A binder to this WYL domain-containing protein from Myxococcota faces a surface of mixed chemistry. Strands bearing hydrophobic side chains are bordered by loops rich in lysine, arginine and acidic residues, with exposed tryptophans among them. The problem is to cover the nonpolar parts without burying a charge that has no partner.

Target sequence: MHADHQVFLDAIAAKRKLSVRFFDRKKNKERVVTCAPLDFGPLRGELEPVDRYQLWDLEGKRKPLNIPLLPADVVTMTPLDDTFDPATIITWAFKPGAWRVPRDWAEFS

Starting binder, a 125-residue nanobody: QVQLVESGGGSVQAGGSLRLSCAASGSIDSISFYGWFRQAPGKEREGVAALENFDEGTYYANSVKGRFTVSLDNAKNTVYLQMNSLKPEDTALYYCAASKGPPMYAFDQEFYDYWGQGTQVTVSA

The two are predicted to dock like this:
Amino acid sequence: MHADHQVFLDAIAAKRKLSVRFFDRKKNKERVVTCAPLDFGPLRGELEPVDRYQLWDLEGKRKPLNIPLLPADVVTMTPLDDTFDPATIITWAFKPGAWRVPRDWAEFS
Amino acid sequence: QVQLVESGGGSVQAGGSLRLSCAASGSIDSISFYGWFRQAPGKEREGVAALENFDEGTYYANSVKGRFTVSLDNAKNTVYLQMNSLKPEDTALYYCAASKGPPMYAFDQEFYDYWGQGTQVTVSA
């Protein structure tokens, strides 16, 4: 669990944007992105499950917008004043009850 | 809209190899994950392999780990499943699938938005 874990959970509950600084393993450097926090937990079906922060890049034009981060790769998660609308993010076939972290996002809970 | 078209299926003797291809077209820039699934006669469809688009991380079902390899050719927008050391129990209809969302469950078919038609793989003893 990262030291800013509670910041992440509070941002999910409040629909608050985060500024996330992280180490991008593919690019071998630190990056900062403005994100929506989506969820925290392991991917099911992994032989050795590892918890990940699921983030959604709100300002990127590069695909994919989903950013899965190991806690060790997160440097900081800082709440921003702005909020996000889940309806503008969730364009996939959403399954109610799929989130590991509970939230009140109306039809996207 | 995303279209997925599988190819490369066929018949092979046990111990042989096949490479399946999945050509992706349409609005593919939004795809977060690709997955390969298979369905043998009389069985539930099951996940075989998956690939994260962000860092090209790969995931495998225990029954195929070490024998199958999933990869992505971004220039061709094509996902591959290299299947080595094939066994009769690998006989199935193989599907390519794609998800726009963060699939919490890489091998749960309910998290995949797009599906191909399937390509048959038959492995004889």

Residues are numbered sequentially along each chain, not by an antibody scheme. All structures and binding outcomes here were computed, and none was measured in an experiment. Each step tested one mutation against the parent, meaning the best design up to that point.

## Step 1: D55E

With D55E in CDR2, predicted binding fell sharply. Asp55 had only grazed the target's Lys26, and the glutamate variant could not be docked with confidence. The mutation kept the charge and added just one methylene, so that faint contact does not explain so large a loss.

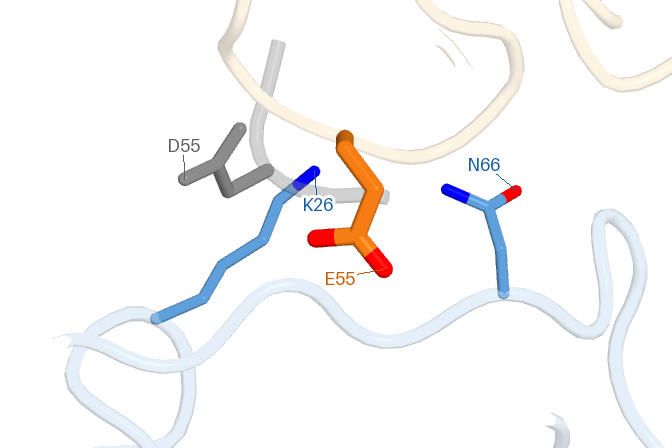
D55E near target Lys26 and Asn66, with the old side chain gray, the new one orange and the target's residues blue. Here and below, any dashes link polar atoms that lie close in one sampled model; only those that persist from model to model count as bonds in the text.

## Step 2: S32V

S32V in CDR1 registered as a large loss of predicted affinity. Ser32 had lightly brushed the target's Trp56, Pro64 and Asn66, and with valine there was no reliable model of the complex. A branched, nonpolar side chain may not fit where the small hydroxyl did.

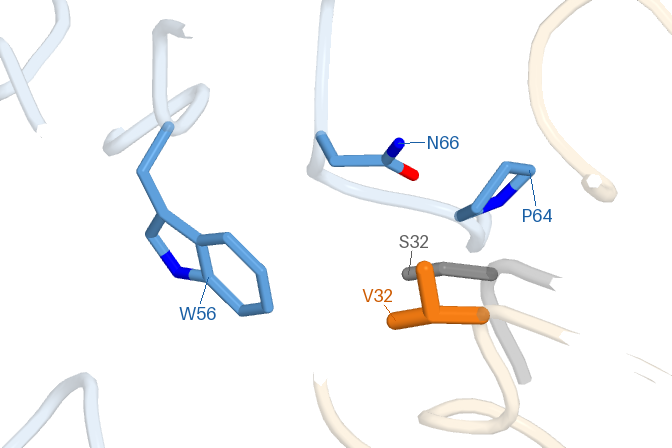
S32V with target Trp56, Pro64 and Asn66.

## Step 3: E56G

The outcome of E56G in CDR2 was essentially no change in modelled binding. Glycine gave up the salt bridge from Glu56 to the target's Lys26. The binder's Lys100 also lost its hydrogen bond to the backbone of target Thr91 and its contact with Trp92. Exposed ion pairs often gain little over being solvated, which may be why this one was dispensable. The parent kept Glu56.

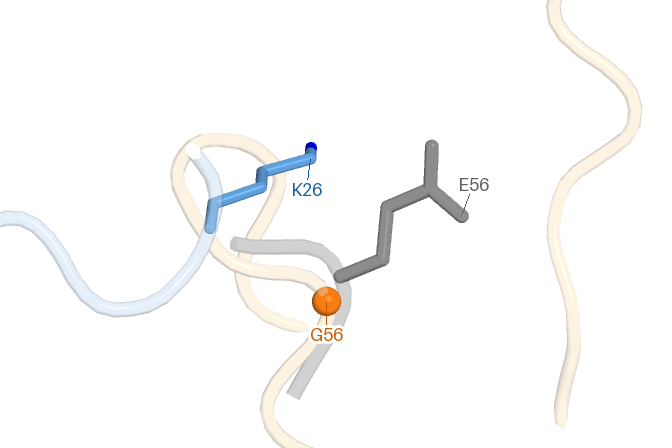
E56G with target Lys26.

## Step 4: F54L

F54L yielded a binder predicted to hold the target far less firmly. Phe54 in CDR2 had rested against the target's Pro64, Ile67 and Pro68, whereas the leucine variant found no convincing placement. Aromatic faces stack well against proline, so the likely reading is that this patch needed the broad, flat ring as well as hydrophobicity.

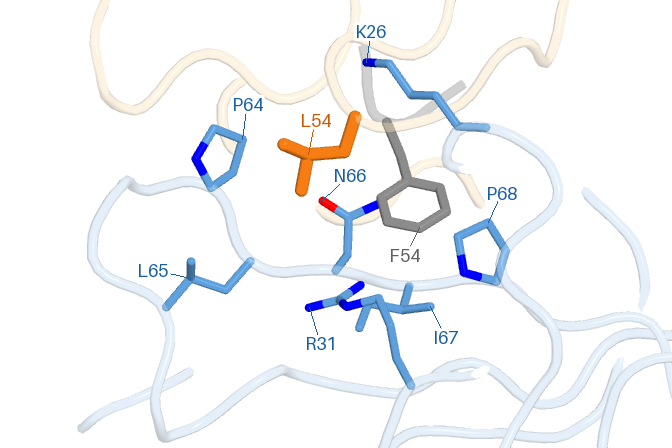
F54L among target residues including Pro64, Ile67 and Pro68.

## Step 5: K100W

When K100W was made in CDR3, computed binding dropped steeply. Lys100 had lain along the target's Thr91 and Trp92, hydrogen bonding to the Thr91 backbone, and tryptophan left the binding mode uncertain. The hydrogen bond had vanished harmlessly in step 3, so the bulk of the indole or the missing charge is the likelier cause.

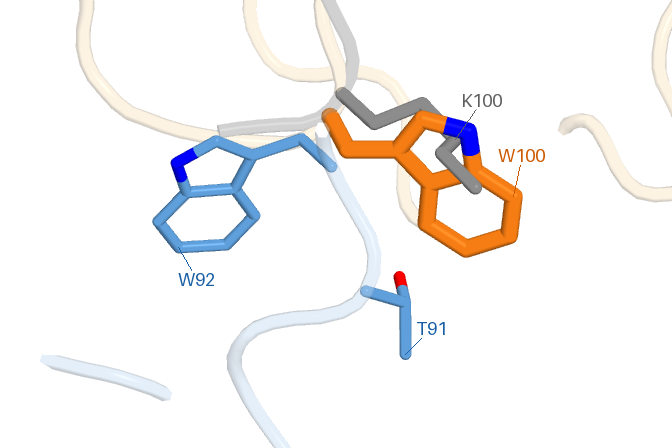
K100W with target Thr91 and Trp92.

## Step 6: G101D

G101D came out as a severe loss of predicted affinity. Gly101 in CDR3 had made only glancing contact with the target's Trp92, and the aspartate variant gave no trustworthy complex. There may be no room for a side chain here, or the loop may need a backbone conformation that glycine adopts most easily.

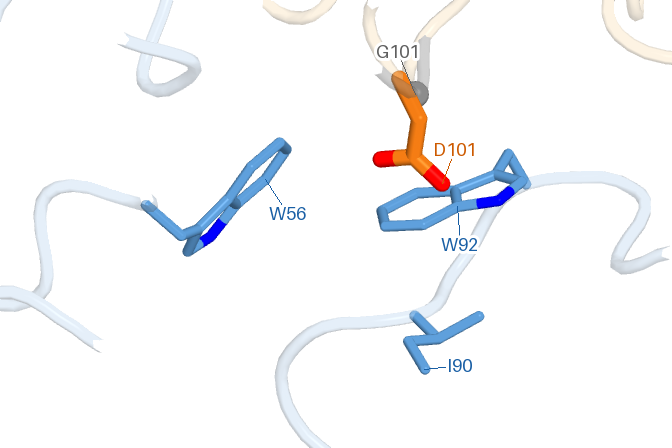
G101D, laid onto the parent's pose, with target Trp56, Ile90 and Trp92.

## Step 7: S30P

For S30P in CDR1, modelled engagement of the target was about the same. Neither serine nor proline held a consistent contact. Elsewhere, the binder's Tyr59 came against the target's Arg52 and hydrogen bonded to it, with no evident benefit. The loop seemed to tolerate proline's rigidity, but Ser30 stayed.

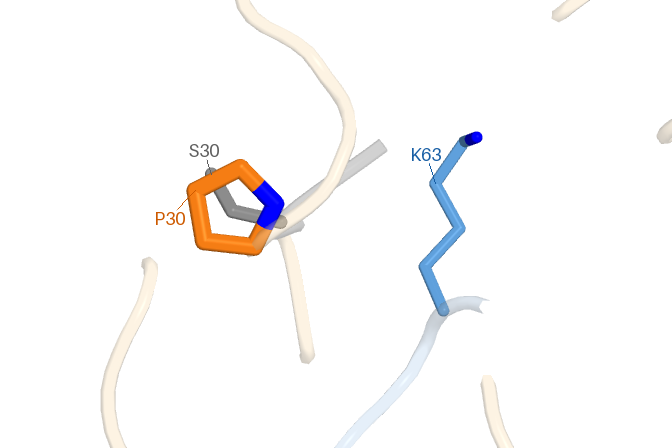
S30P with target Lys63.

## Step 8: S32L

S32L gave a binder expected to grip much more weakly than the parent. The light contacts of Ser32 with the target's Trp56, Pro64 and Asn66 gave way to an uncertain docking. Leucine branches farther from the backbone than valine and fared as badly, which points to size or the lost hydroxyl more than to the branching position.

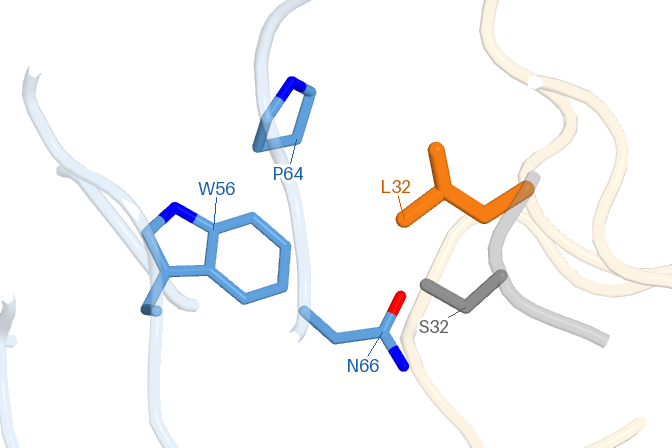
S32L with target Trp56, Pro64 and Asn66.

## Step 9: A106L

With A106L in CDR3, predicted binding rose sharply. Ala106 had scarcely reached the target's Arg44. Leucine settled against Leu43, Gly45 and Glu46 of the same target loop, and its backbone hydrogen bonded to the backbone of Arg44. The longer side chain probably covered nonpolar surface that alanine had left open, while steadying the two main chains against each other. This variant became the parent.

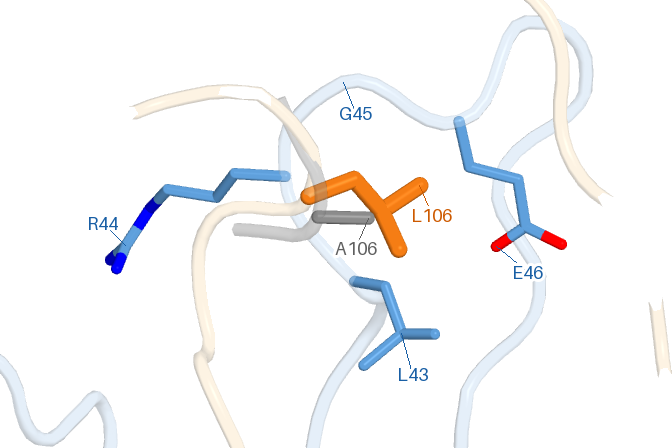
A106L with target Leu43, Arg44, Gly45 and Glu46.

## Step 10: M104L

M104L registered as a clear gain in predicted affinity. Both residues made a main-chain hydrogen bond with the target's Arg44, but Met104 had leaned on Asp39, whereas leucine met Ala98 and Trp99. Trading an acidic neighbour for nonpolar ones plausibly suited this hydrophobic CDR3 position, and leucine also has less flexibility to lose on binding. The parent now carried A106L+M104L.

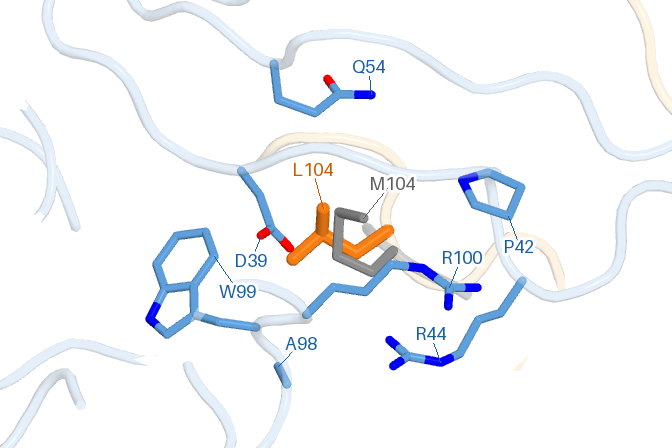
M104L among target residues including Asp39, Arg44, Ala98 and Trp99.

## Step 11: S32L

The outcome of S32L, made this time on the double mutant, was a large loss in modelled binding. Ser32 still skimmed the target's Trp56, Pro64 and Asn66, and leucine again left the complex poorly defined. The improvements in CDR3 had not relieved the apparent constraint in CDR1.

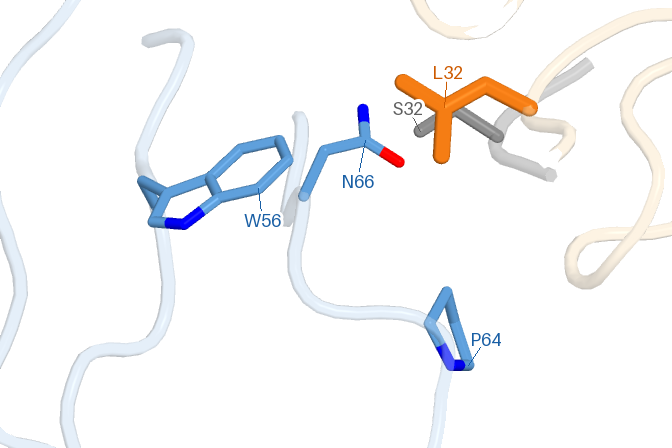
S32L in the A106L+M104L background, with target Trp56, Pro64 and Asn66.

## Step 12: L106V

L106V yielded a binder predicted to grip far less firmly. Valine only grazed the target's Leu43 and Arg44, giving up leucine's packing and its backbone hydrogen bond. The binder's Lys65, Pro103 and Tyr105 lost contact with target Leu47, Leu43 and Ala98 respectively, while its Ser32 and Pro102 picked up target Asn66. Like alanine, valine seems too short to reach across the target loop.

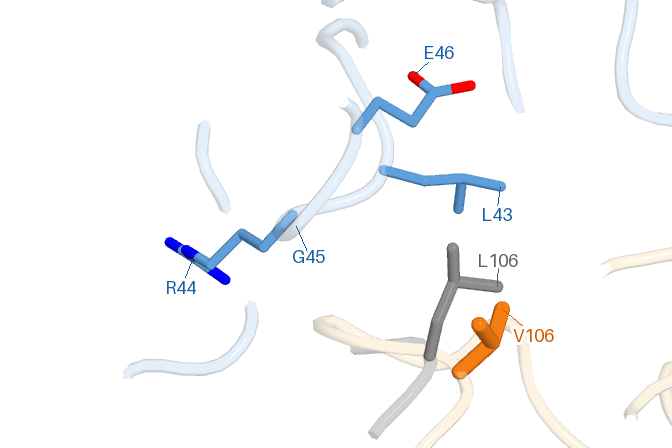
L106V with target Leu43, Arg44, Gly45 and Glu46.

## Step 13: G101Y

When G101Y was introduced, computed binding fell a long way. Glycine had sat just within reach of the target's Trp92, and the tyrosine variant could not be placed reliably. An aromatic ring thus did no better than a small acid, suggesting a need for glycine's lack of bulk or its backbone freedom.

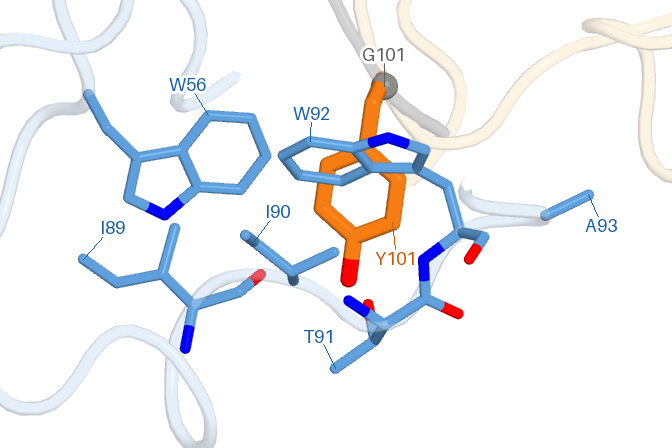
G101Y, laid onto the parent's pose, near target residues including Trp56, Ile90 and Trp92.

## Step 14: D108K

D108K in CDR3 came out as neutral for predicted affinity. Asp108 had formed a salt bridge with the target's Lys95, and lysine found no lasting partner. The binder's Glu110 lost its own bridge to Lys95, and its Tyr105 left target Ala98. Since even a charge reversal was tolerated, these ion pairs probably contributed little. Asp108 was retained.

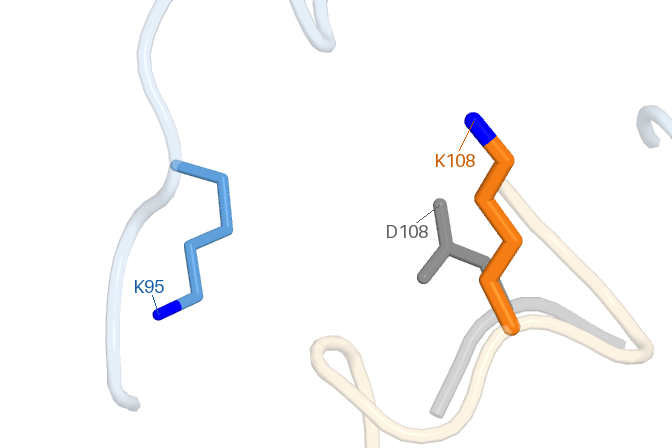
D108K with target Lys95.

## Step 15: F111E

For F111E in CDR3, the modelled result was a heavy loss of binding. Phe111 had covered the target's Lys95 and Ala98, and glutamate replaced that packing with a salt bridge to Lys95. Among other rearrangements, the binder's Leu104 came off target Trp99 and its Pro103 off target Leu43. The ring probably both buried nonpolar surface and supported CDR3, and an ion pair could not stand in for it.

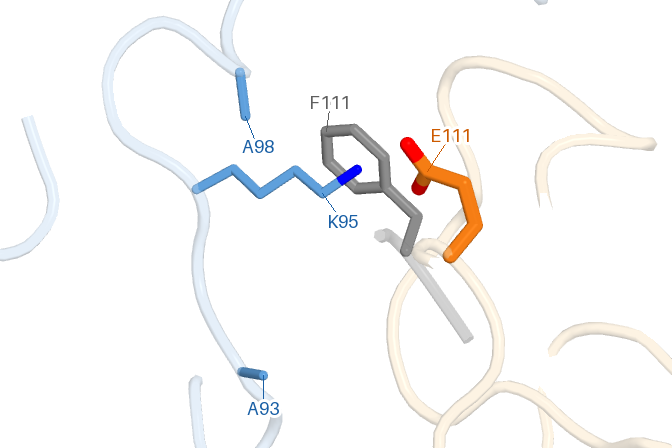
F111E with target Ala93, Lys95 and Ala98.

## Step 16: N53T

N53T gave a binder expected to hold on about as firmly as the parent. Asn53 in CDR2 had rested against the target's Pro64, which threonine merely brushed. That contact appeared to matter little, and the parent was unchanged.

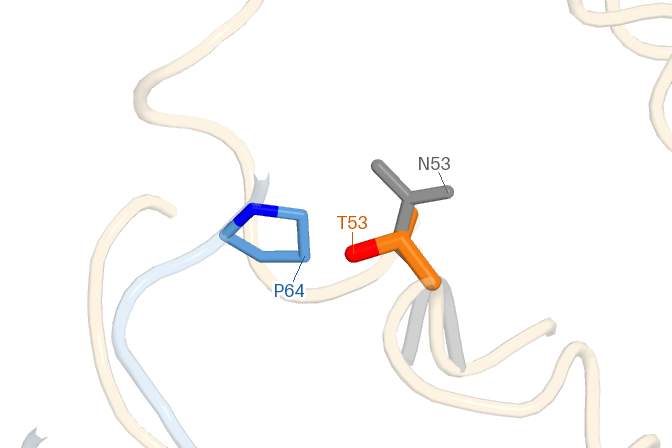
N53T with target Pro64.

## Step 17: D29T

With D29T in CDR1, predicted binding stayed level. Asp29 had lain against the target's Lys63 without forming a salt bridge, and threonine touched Lys63 and Pro64 only lightly. The binder's Leu104 gained target Gln54 while its Pro103 lost target Leu43. The negative charge seemed unnecessary, though the mutation was not kept.

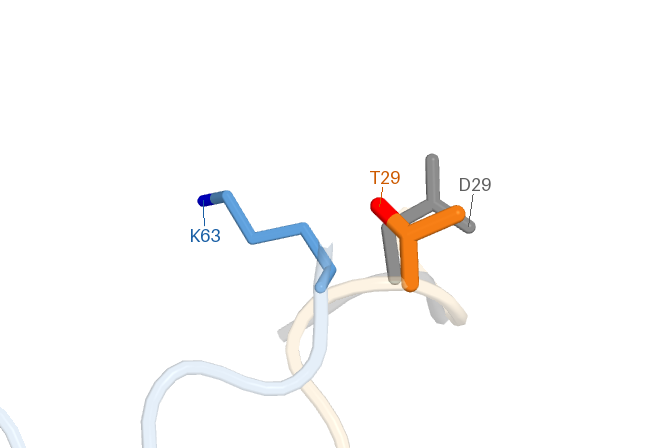
D29T with target Lys63.

## Step 18: D29Y

D29Y registered as no real change in predicted affinity. Tyrosine lay against the target's Lys63 much as aspartate had, and the binder's Glu110 lost its packing against target Lys95. With acidic, small polar and aromatic residues all comparable, position 29 looked peripheral, and Asp29 remained.

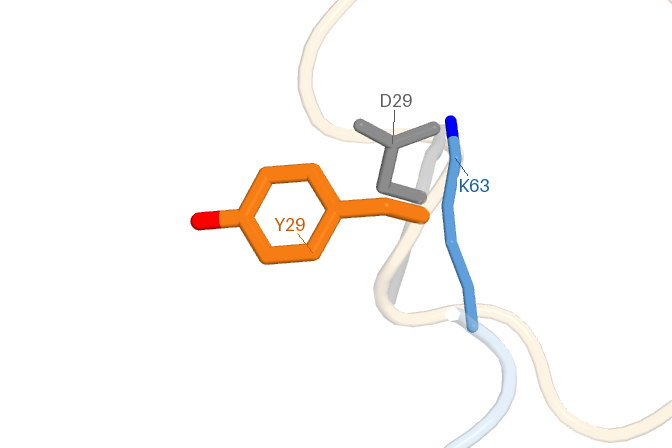
D29Y with target Lys63.

## Step 19: D55F

The outcome of D55F was a clear improvement in modelled binding. In this parent Asp55 made no consistent contact, whereas phenylalanine lay across the target's Ile67, Pro68 and Leu69. The binder's Phe54 ceded Pro68, its Leu104 gained target Gln54, and its Pro103 and Glu110 came away from target Leu43 and Lys95. The ring presumably buried a hydrophobic stretch of strand that neither aspartate nor the glutamate of step 1 could complement. The mutation was kept.

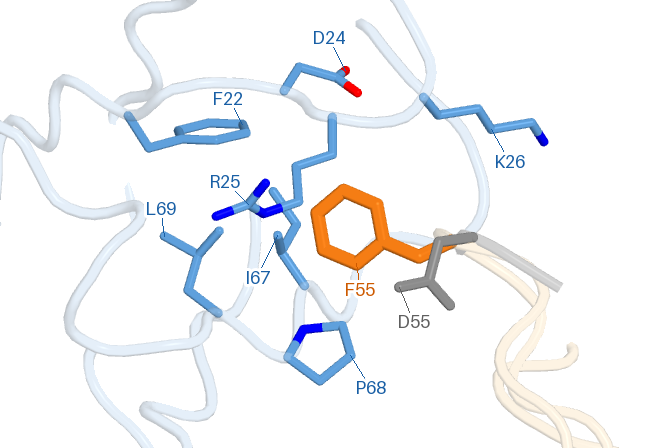
D55F among target residues including Lys26, Ile67, Pro68 and Leu69.

## The final design

The best design was A106L+M104L+D55F, which had a confidently modelled interface and was predicted to bind far better than the starting nanobody.

Final sequence: QVQLVESGGGSVQAGGSLRLSCAASGSIDSISFYGWFRQAPGKEREGVAALENFFEGTYYANSVKGRFTVSLDNAKNTVYLQMNSLKPEDTALYYCAASKGPPLYLFDQEFYDYWGQGTQVTVSA

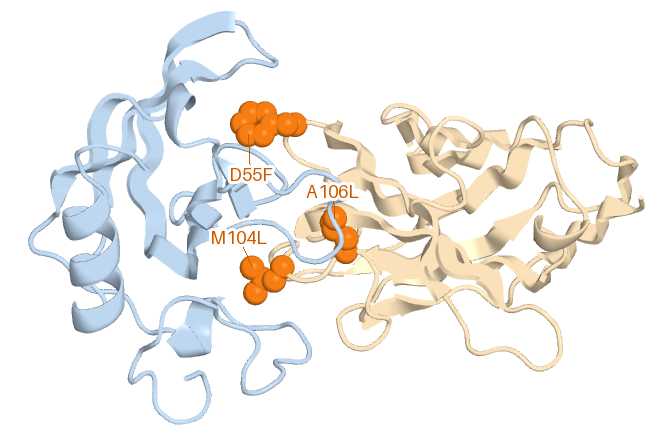
The whole final complex, with the target pale blue, the binder pale orange and the side chains that differ from the start as orange spheres.

## What this target wants

The predictions favor well-fitted hydrophobic side chains in CDR2 and CDR3. In CDR2, that means phenylalanines at binder positions 54 and 55, covering the target from Pro64 to Leu69. In CDR3, it means Leu106 against target Leu43 and Glu46, Leu104 against Ala98 and Trp99, and Phe111 over Lys95 and Ala98, with both leucines hydrogen bonded through their backbones to target Arg44. The binder's Tyr59, Pro102, Tyr105 and Asp113 also sat in the interface, but were never mutated, so their importance is untested.

The predictions argue against enlarging the binder's Ser32 or Gly101, even though both made only faint contacts. They also disfavor tryptophan at 100, shorter side chains at 106, leucine at 54, and glutamate at 55 or 111. Binder positions 29, 30, 53, 56 and 108 accepted the mutations tried, and salt bridges to the target's Lys26 and Lys95 appeared to count for much less than closely fitted nonpolar packing.